# Side-chain swaps in a nanobody against ribosomal protein bS20

The starting design was a 121-residue nanobody modelled against the helices of small ribosomal subunit protein bS20 from Armatimonadota. Nothing here was measured: every structure and every effect on binding is a prediction.

Target sequence: MPNIKSVVKDVKKSRANRLRNVAAKSAIKTFVKKARTAIDSGDAGVTGPAVLQAISVIDKAVERGIIHKNAGARRKSRLMRRAHRSQSQQ

Starting nanobody: QVQLVESGGRLVQTGGSLRLSCAASGDTSGIWVMGWFRQAPGKEREFVAAIDWSSGNTYYADSVAGRFTISRDNAKNTVALQMNSLKPEDTAIYYCAALVWSRGGELYLYWGQGTQVTVSS

Residues are numbered sequentially along each chain, without an antibody numbering scheme. The binder's W32 and V33 (CDR1), A50 and Y59 (CDR2) and L99 (CDR3) covered a largely nonpolar stretch of the target from G45 to L52, with Y59 also hydrogen bonding to the backbone of target G45. In the framework, F37 met target L52 and S56, F47 met target Q53, and E44 formed a salt bridge with target R64. Elsewhere in CDR3, W101 lay against target H84 and Q87, and L109 against target I55.

Each candidate was made from, and compared with, the best design so far, called the parent. Swaps always refer to binder residues.

## A50R

With A50R, the binder was predicted to bind the target less avidly. The CDR2 alanine had rested against target P49, and the candidate could not be placed reliably. A long, charged side chain probably suited this close, nonpolar contact poorly.

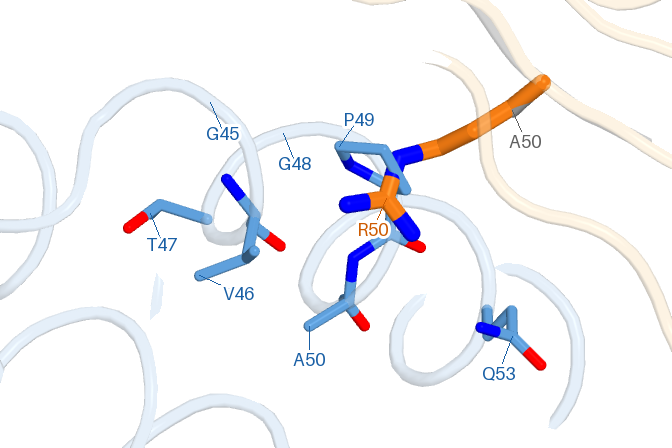
A50R overlaid on the parent's pose near target G48, P49 and Q53, with the old side chain gray, the new one orange and target residues blue. Here and below, any dashes link polar atoms that lie close in one sampled model; the discussion ignores those that don't recur across predictions.

## A50W

Swapping in A50W also left a weaker predicted binder, with no dependable pose. Tryptophan offered target P49 a nonpolar surface, yet fared poorly as arginine had, suggesting that the shared problem was size.

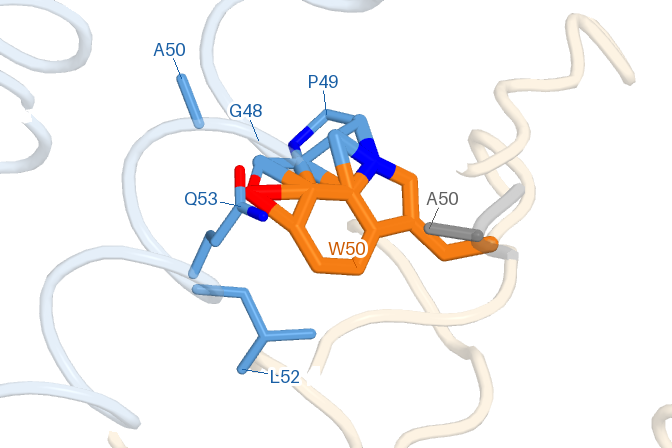
A50W beside target P49, L52 and Q53.

## N57R and L99V

Under N57R and L99V, modelled binding was worse. N57 in CDR2 had only grazed target G45, whereas L99 had contacted target V51 and L52. The shorter valine may have fallen short of that hydrophobic pair, but the pose was uncertain and neither swap was tested alone.

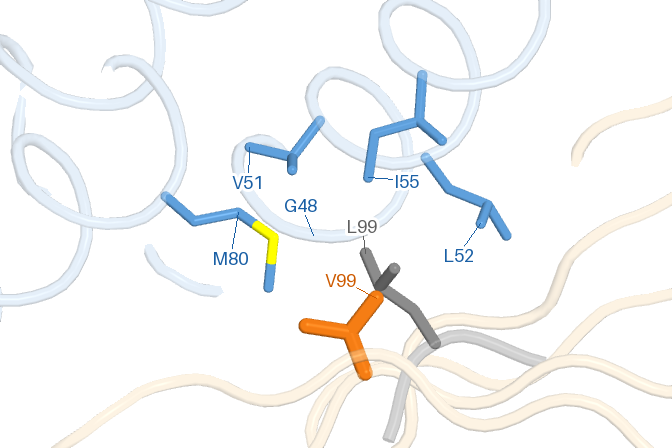
L99V near target V51, L52 and I55.

## S29F and L109K

The variant carrying S29F and L109K was a weaker predicted binder than the parent. S29 in CDR1 had made no lasting contact, while L109 had leaned on target I55. Lysine put a charge in place of that hydrophobic contact, but without a trustworthy pose the loss could not be assigned to either swap.

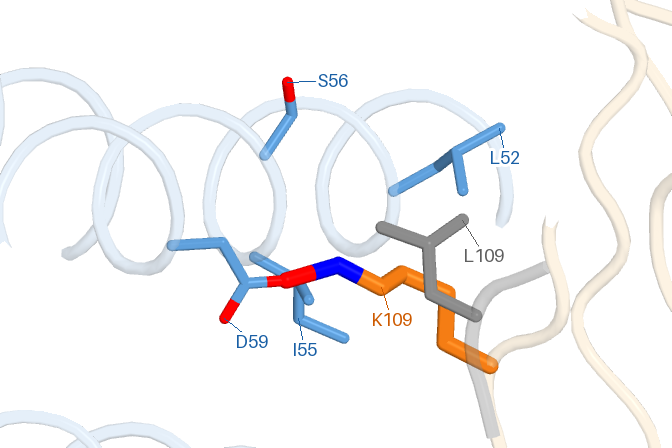
L109K near target I55, S56 and D59.

## W32G

W32G weakened predicted binding and left the binder's placement unresolved. The tryptophan had spread across target T47, G48 and V51. Glycine removed that entire surface and may also have loosened CDR1.

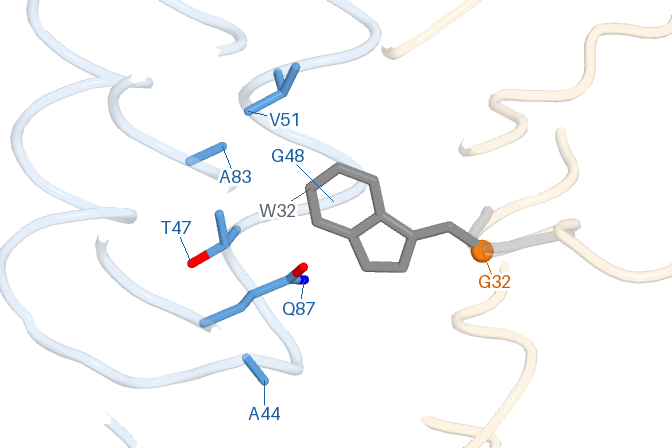
W32G overlaid on the parent's pose near target T47, G48 and V51.

## L109D

With L109D, the binder was expected to hold the target less tightly, and no convincing pose emerged. Aspartate could not reproduce leucine's hydrophobic contact with target I55, and it may have been repelled by the nearby target D59.

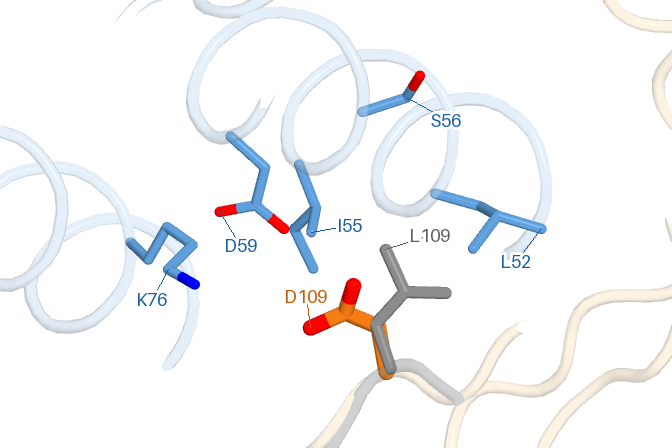
L109D near target I55, D59 and K76.

## W32T and G105L

Swapping in W32T and G105L gave a weaker predicted binder whose position was uncertain. G105 in CDR3 had only brushed target H84. Threonine, like glycine, was probably too small to cover target T47, G48 and V51, although the added leucine may have contributed to the loss.

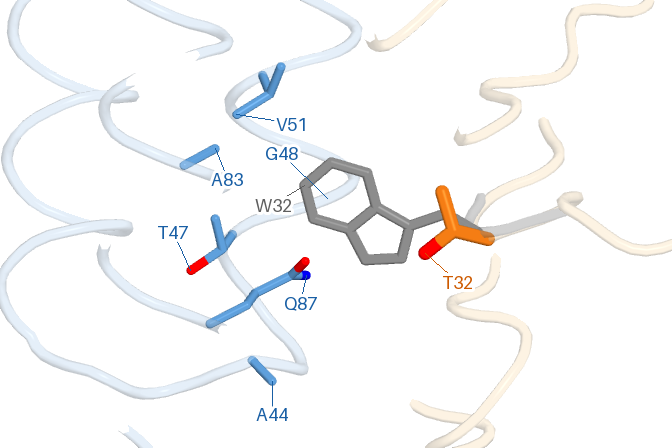
W32T overlaid on the parent's pose near target T47, G48 and V51.

## S29F and D52N

Under S29F and D52N, computed binding was essentially unaffected. F29 stayed clear of the target, as serine had. In CDR2, D52 had skimmed target A44 and G45; N52, whose amide can donate hydrogen bonds, bonded to the backbone of A44 and lay against G45. Binder W101 also gained a hydrogen bond to target Q87. These additions brought no clear benefit, and the parent was retained.

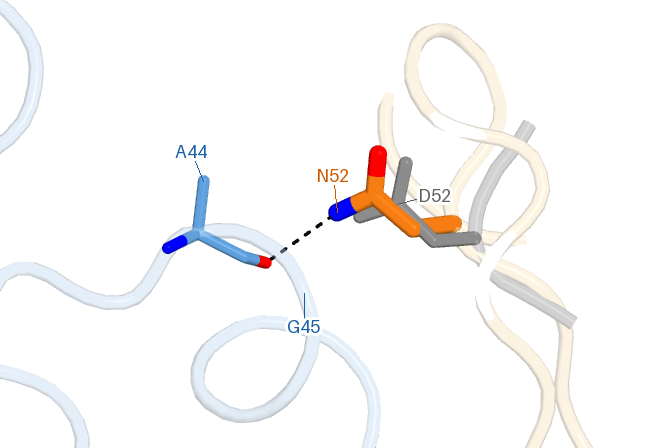
D52N beside target A44 and G45.

## L99Y and L107I

The L99Y and L107I variant was predicted to bind more weakly than the parent and had no reliable pose. L107 in CDR3 had made only marginal contact with target V51, I55 and M80. L99 had sat firmly against target V51 and L52, where a rigid tyrosine ring may have been hard to accommodate, though the two effects were confounded.

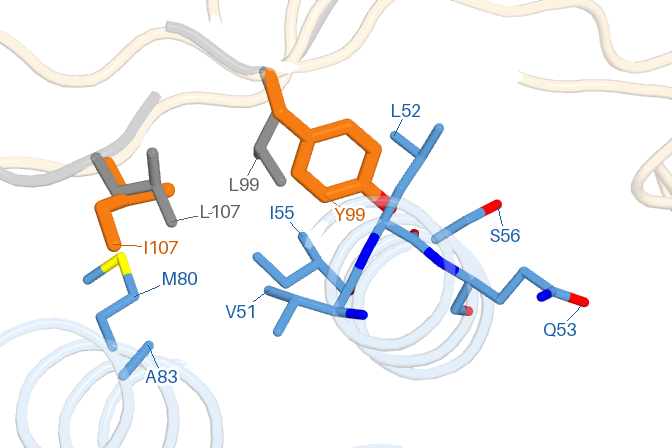
L99Y and L107I overlaid on the parent's pose near target V51, L52, I55 and M80.

## A97M

A97M weakened modelled binding. This alanine at the base of CDR3 had been just within reach of target L52. Methionine might have extended the contact, but the candidate found no settled pose, perhaps because the longer chain crowded the interface or its own loop.

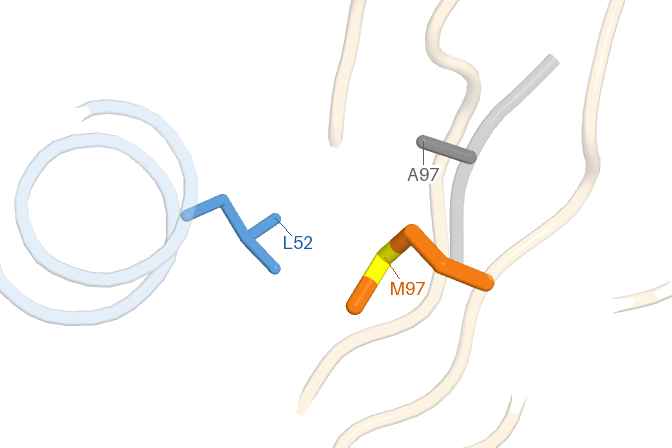
A97M beside target L52.

## V33G

With V33G, the binder was predicted to bind less avidly, and its placement became doubtful. The valine had touched target G48, P49 and L52 together, so removing it probably left a gap in the middle of the nonpolar interface.

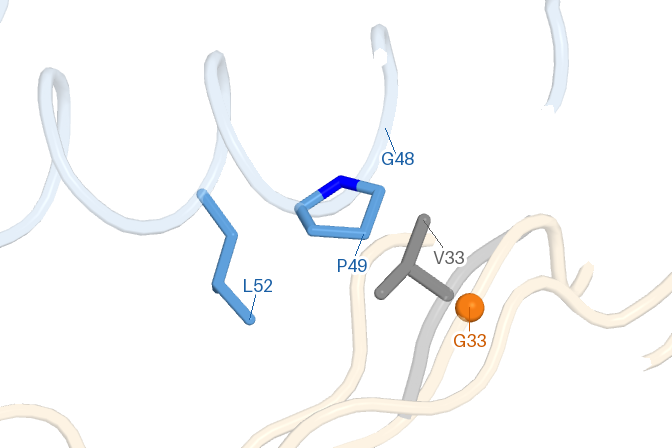
V33G overlaid on the parent's pose near target G48, P49 and L52.

## L99Y

Swapping in L99Y alone left a weaker predicted binder, again without a secure pose. Tyrosine was thus unfavorable even without L107I. Alongside the earlier valine candidate, this suggested that target V51 and L52 suited leucine's particular length and shape.

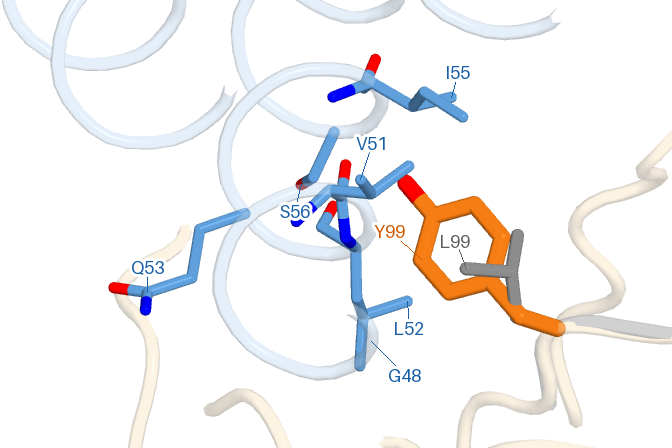
L99Y overlaid on the parent's pose near target V51, L52 and I55.

## L109V

Under L109V, predicted binding was about the same. Valine kept the contact with target I55, so a smaller hydrophobic residue apparently sufficed. Binder F37 gained contact with target Q53 and binder L99 with target G48, while binder W32 lost target V51. The starting design remained the parent.

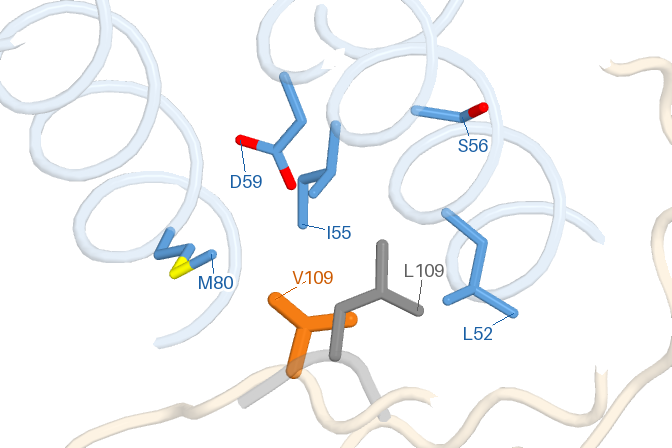
L109V near target L52, I55 and D59.

## S55Q and L107Y

The S55Q and L107Y variant was a stronger predicted binder and became the parent. In CDR2, Q55 only grazed target A44 and G45, much as serine had grazed G45. Y107 replaced leucine's glancing contacts with firm packing against target M80, which binder W32 now reached too. Aromatic rings pair well with methionine, making tyrosine the likelier contributor, although it was not tested alone.

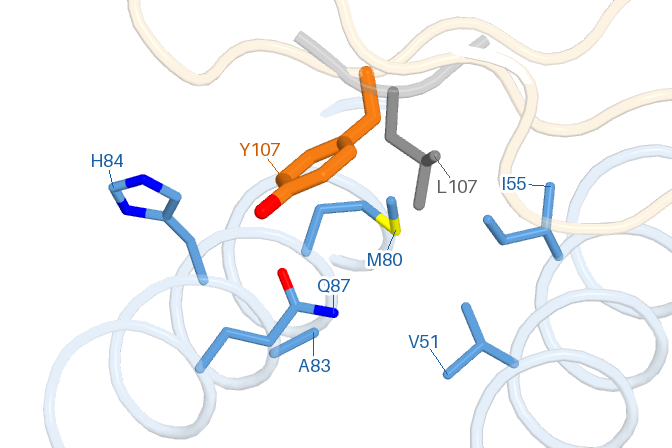
L107Y near target V51, I55 and M80.

## W32Y, D52N, G105E and L109K

Together, W32Y, D52N, G105E and L109K greatly strengthened predicted binding, and all four were carried forward. Y32 kept tryptophan's contacts with target G48 and V51, gave up T47 and M80, and reached Q87. N52 exchanged a faint contact with target G45 for a hydrogen bond to the backbone of target A44.

In CDR3, where G105 had made no stable contact, E105 lay against target R81 and H84 and formed a salt bridge with R85. K109 traded leucine's contact with target I55 for a salt bridge with D59. Binder W101 added contact with target A83 and a hydrogen bond to Q87, and the backbone of binder G104 bonded to target H84.

Matching charges on two target helices was a plausible source of the gain, but no single swap could be credited. D52N had appeared in a neutral candidate and L109K in a weaker one, so their value may have depended on the accompanying residues.

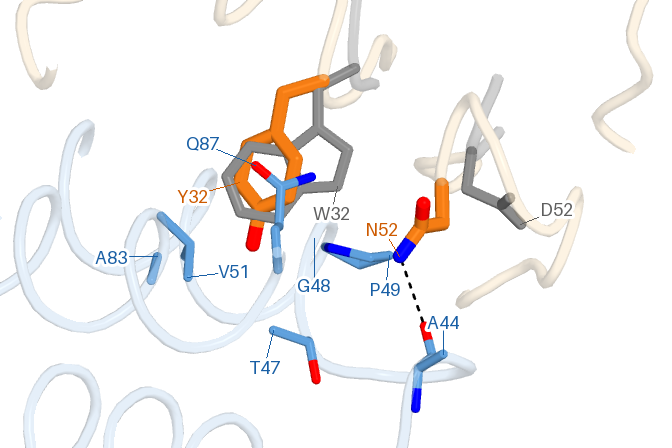
W32Y and D52N near target A44, G48, V51 and Q87.

## Y59P and Y107R

With Y59P and Y107R, the binder was predicted to bind far less avidly. P59 kept tyrosine's contact with target P49, but R107 lost target M80 and found no replacement. Binder L99 also lost M80, and the hydrogen bonds from binder W101 and G104 disappeared. New contacts from binder Y32 to target A83, and from binder Y108 to target K76 and M80, did not compensate. Arginine may have unsettled CDR3 beside a positively charged helix, though proline could also have distorted the strand leaving CDR2.

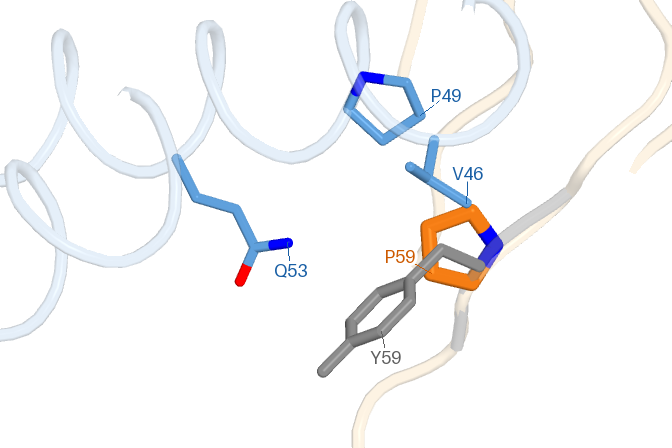
Y59P near target V46, P49 and Q53.

## G104H

Swapping in G104H left a weaker predicted binder. The glycine backbone had hydrogen bonded to target H84, whereas histidine made no persistent contact, and the neighboring E105 lost its salt bridge with target R85. Glycine probably permitted a loop shape that served both interactions.

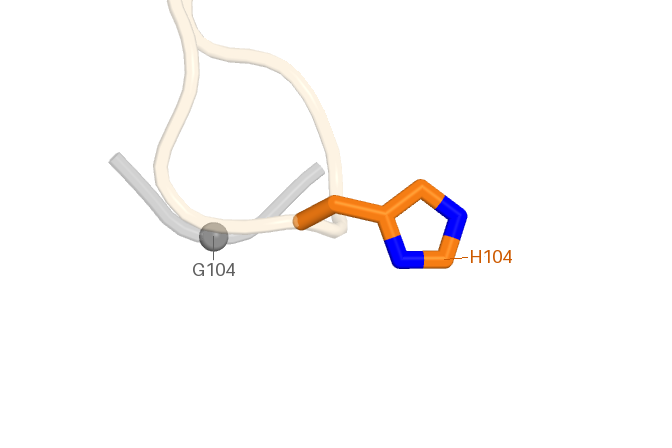
G104H, with no target residue close enough to be drawn.

## Q55G

Under Q55G, predicted binding was better, and the swap was kept. Glutamine had lain against target A44 in the parent, while glycine made no lasting contact, and binder N57 lost target G45. However, binder Y32 gained packing and a hydrogen bond with target T47, and binder E44 packed against target R64. The local contacts did not explain the gain; a more flexible CDR2 turn may have let the binder settle differently.

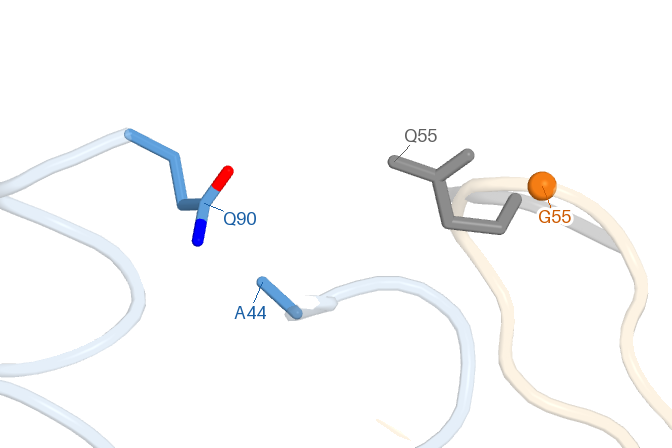
Q55G near target A44 and Q90.

## The resulting design

The Q55G candidate was the best overall, with a confidently modelled interface and far stronger predicted binding than the starting design. It differed from the start by W32Y, D52N, S55G, G105E, L107Y and L109K.

Final nanobody: QVQLVESGGRLVQTGGSLRLSCAASGDTSGIYVMGWFRQAPGKEREFVAAINWSGGNTYYADSVAGRFTISRDNAKNTVALQMNSLKPEDTAIYYCAALVWSRGEEYYKYWGQGTQVTVSS

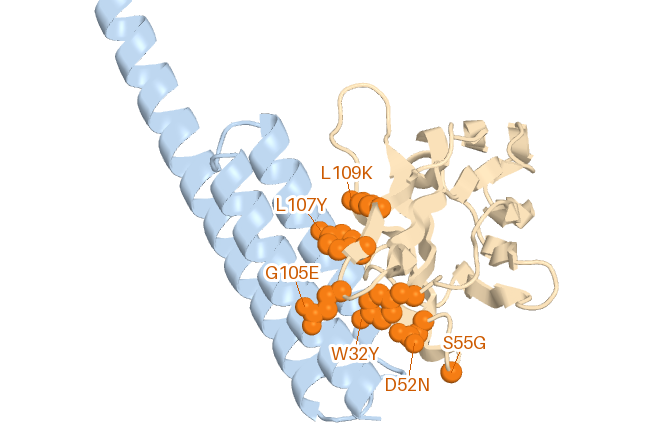
The whole final complex, with the target pale blue, the binder pale orange and side chains that differ from the start shown as orange spheres.

## What the target wants from a binder

The predictions favor a closely fitted nonpolar center over target G48, P49, V51, L52 and M80. On the binder, this means an aromatic ring at 32, valine at 33, a small residue at 50, leucine at 99 and tyrosine at 107. Binder F37, F47, Y59 and W101 extend that surface, although none was varied alone.

Around this center, the best model pairs opposite charges: binder E105 with target R85, binder K109 with target D59, and binder E44 with target K60 and R64. Hydrogen bonds join binder Y32 to target T47, binder W101 to target Q87, and binder N52 to the backbone of target G45 and G48. Glycine is favored at binder positions 55 and 104, probably for loop shape.

The predictions argue against adding bulk at binder positions 50, 97 and 104, stripping the side chain from 32 or 33, and placing tyrosine at 99, aspartate at 109, or proline at 59 together with arginine at 107. Lysine at 109 is supported only in the company of the swaps with which it was kept.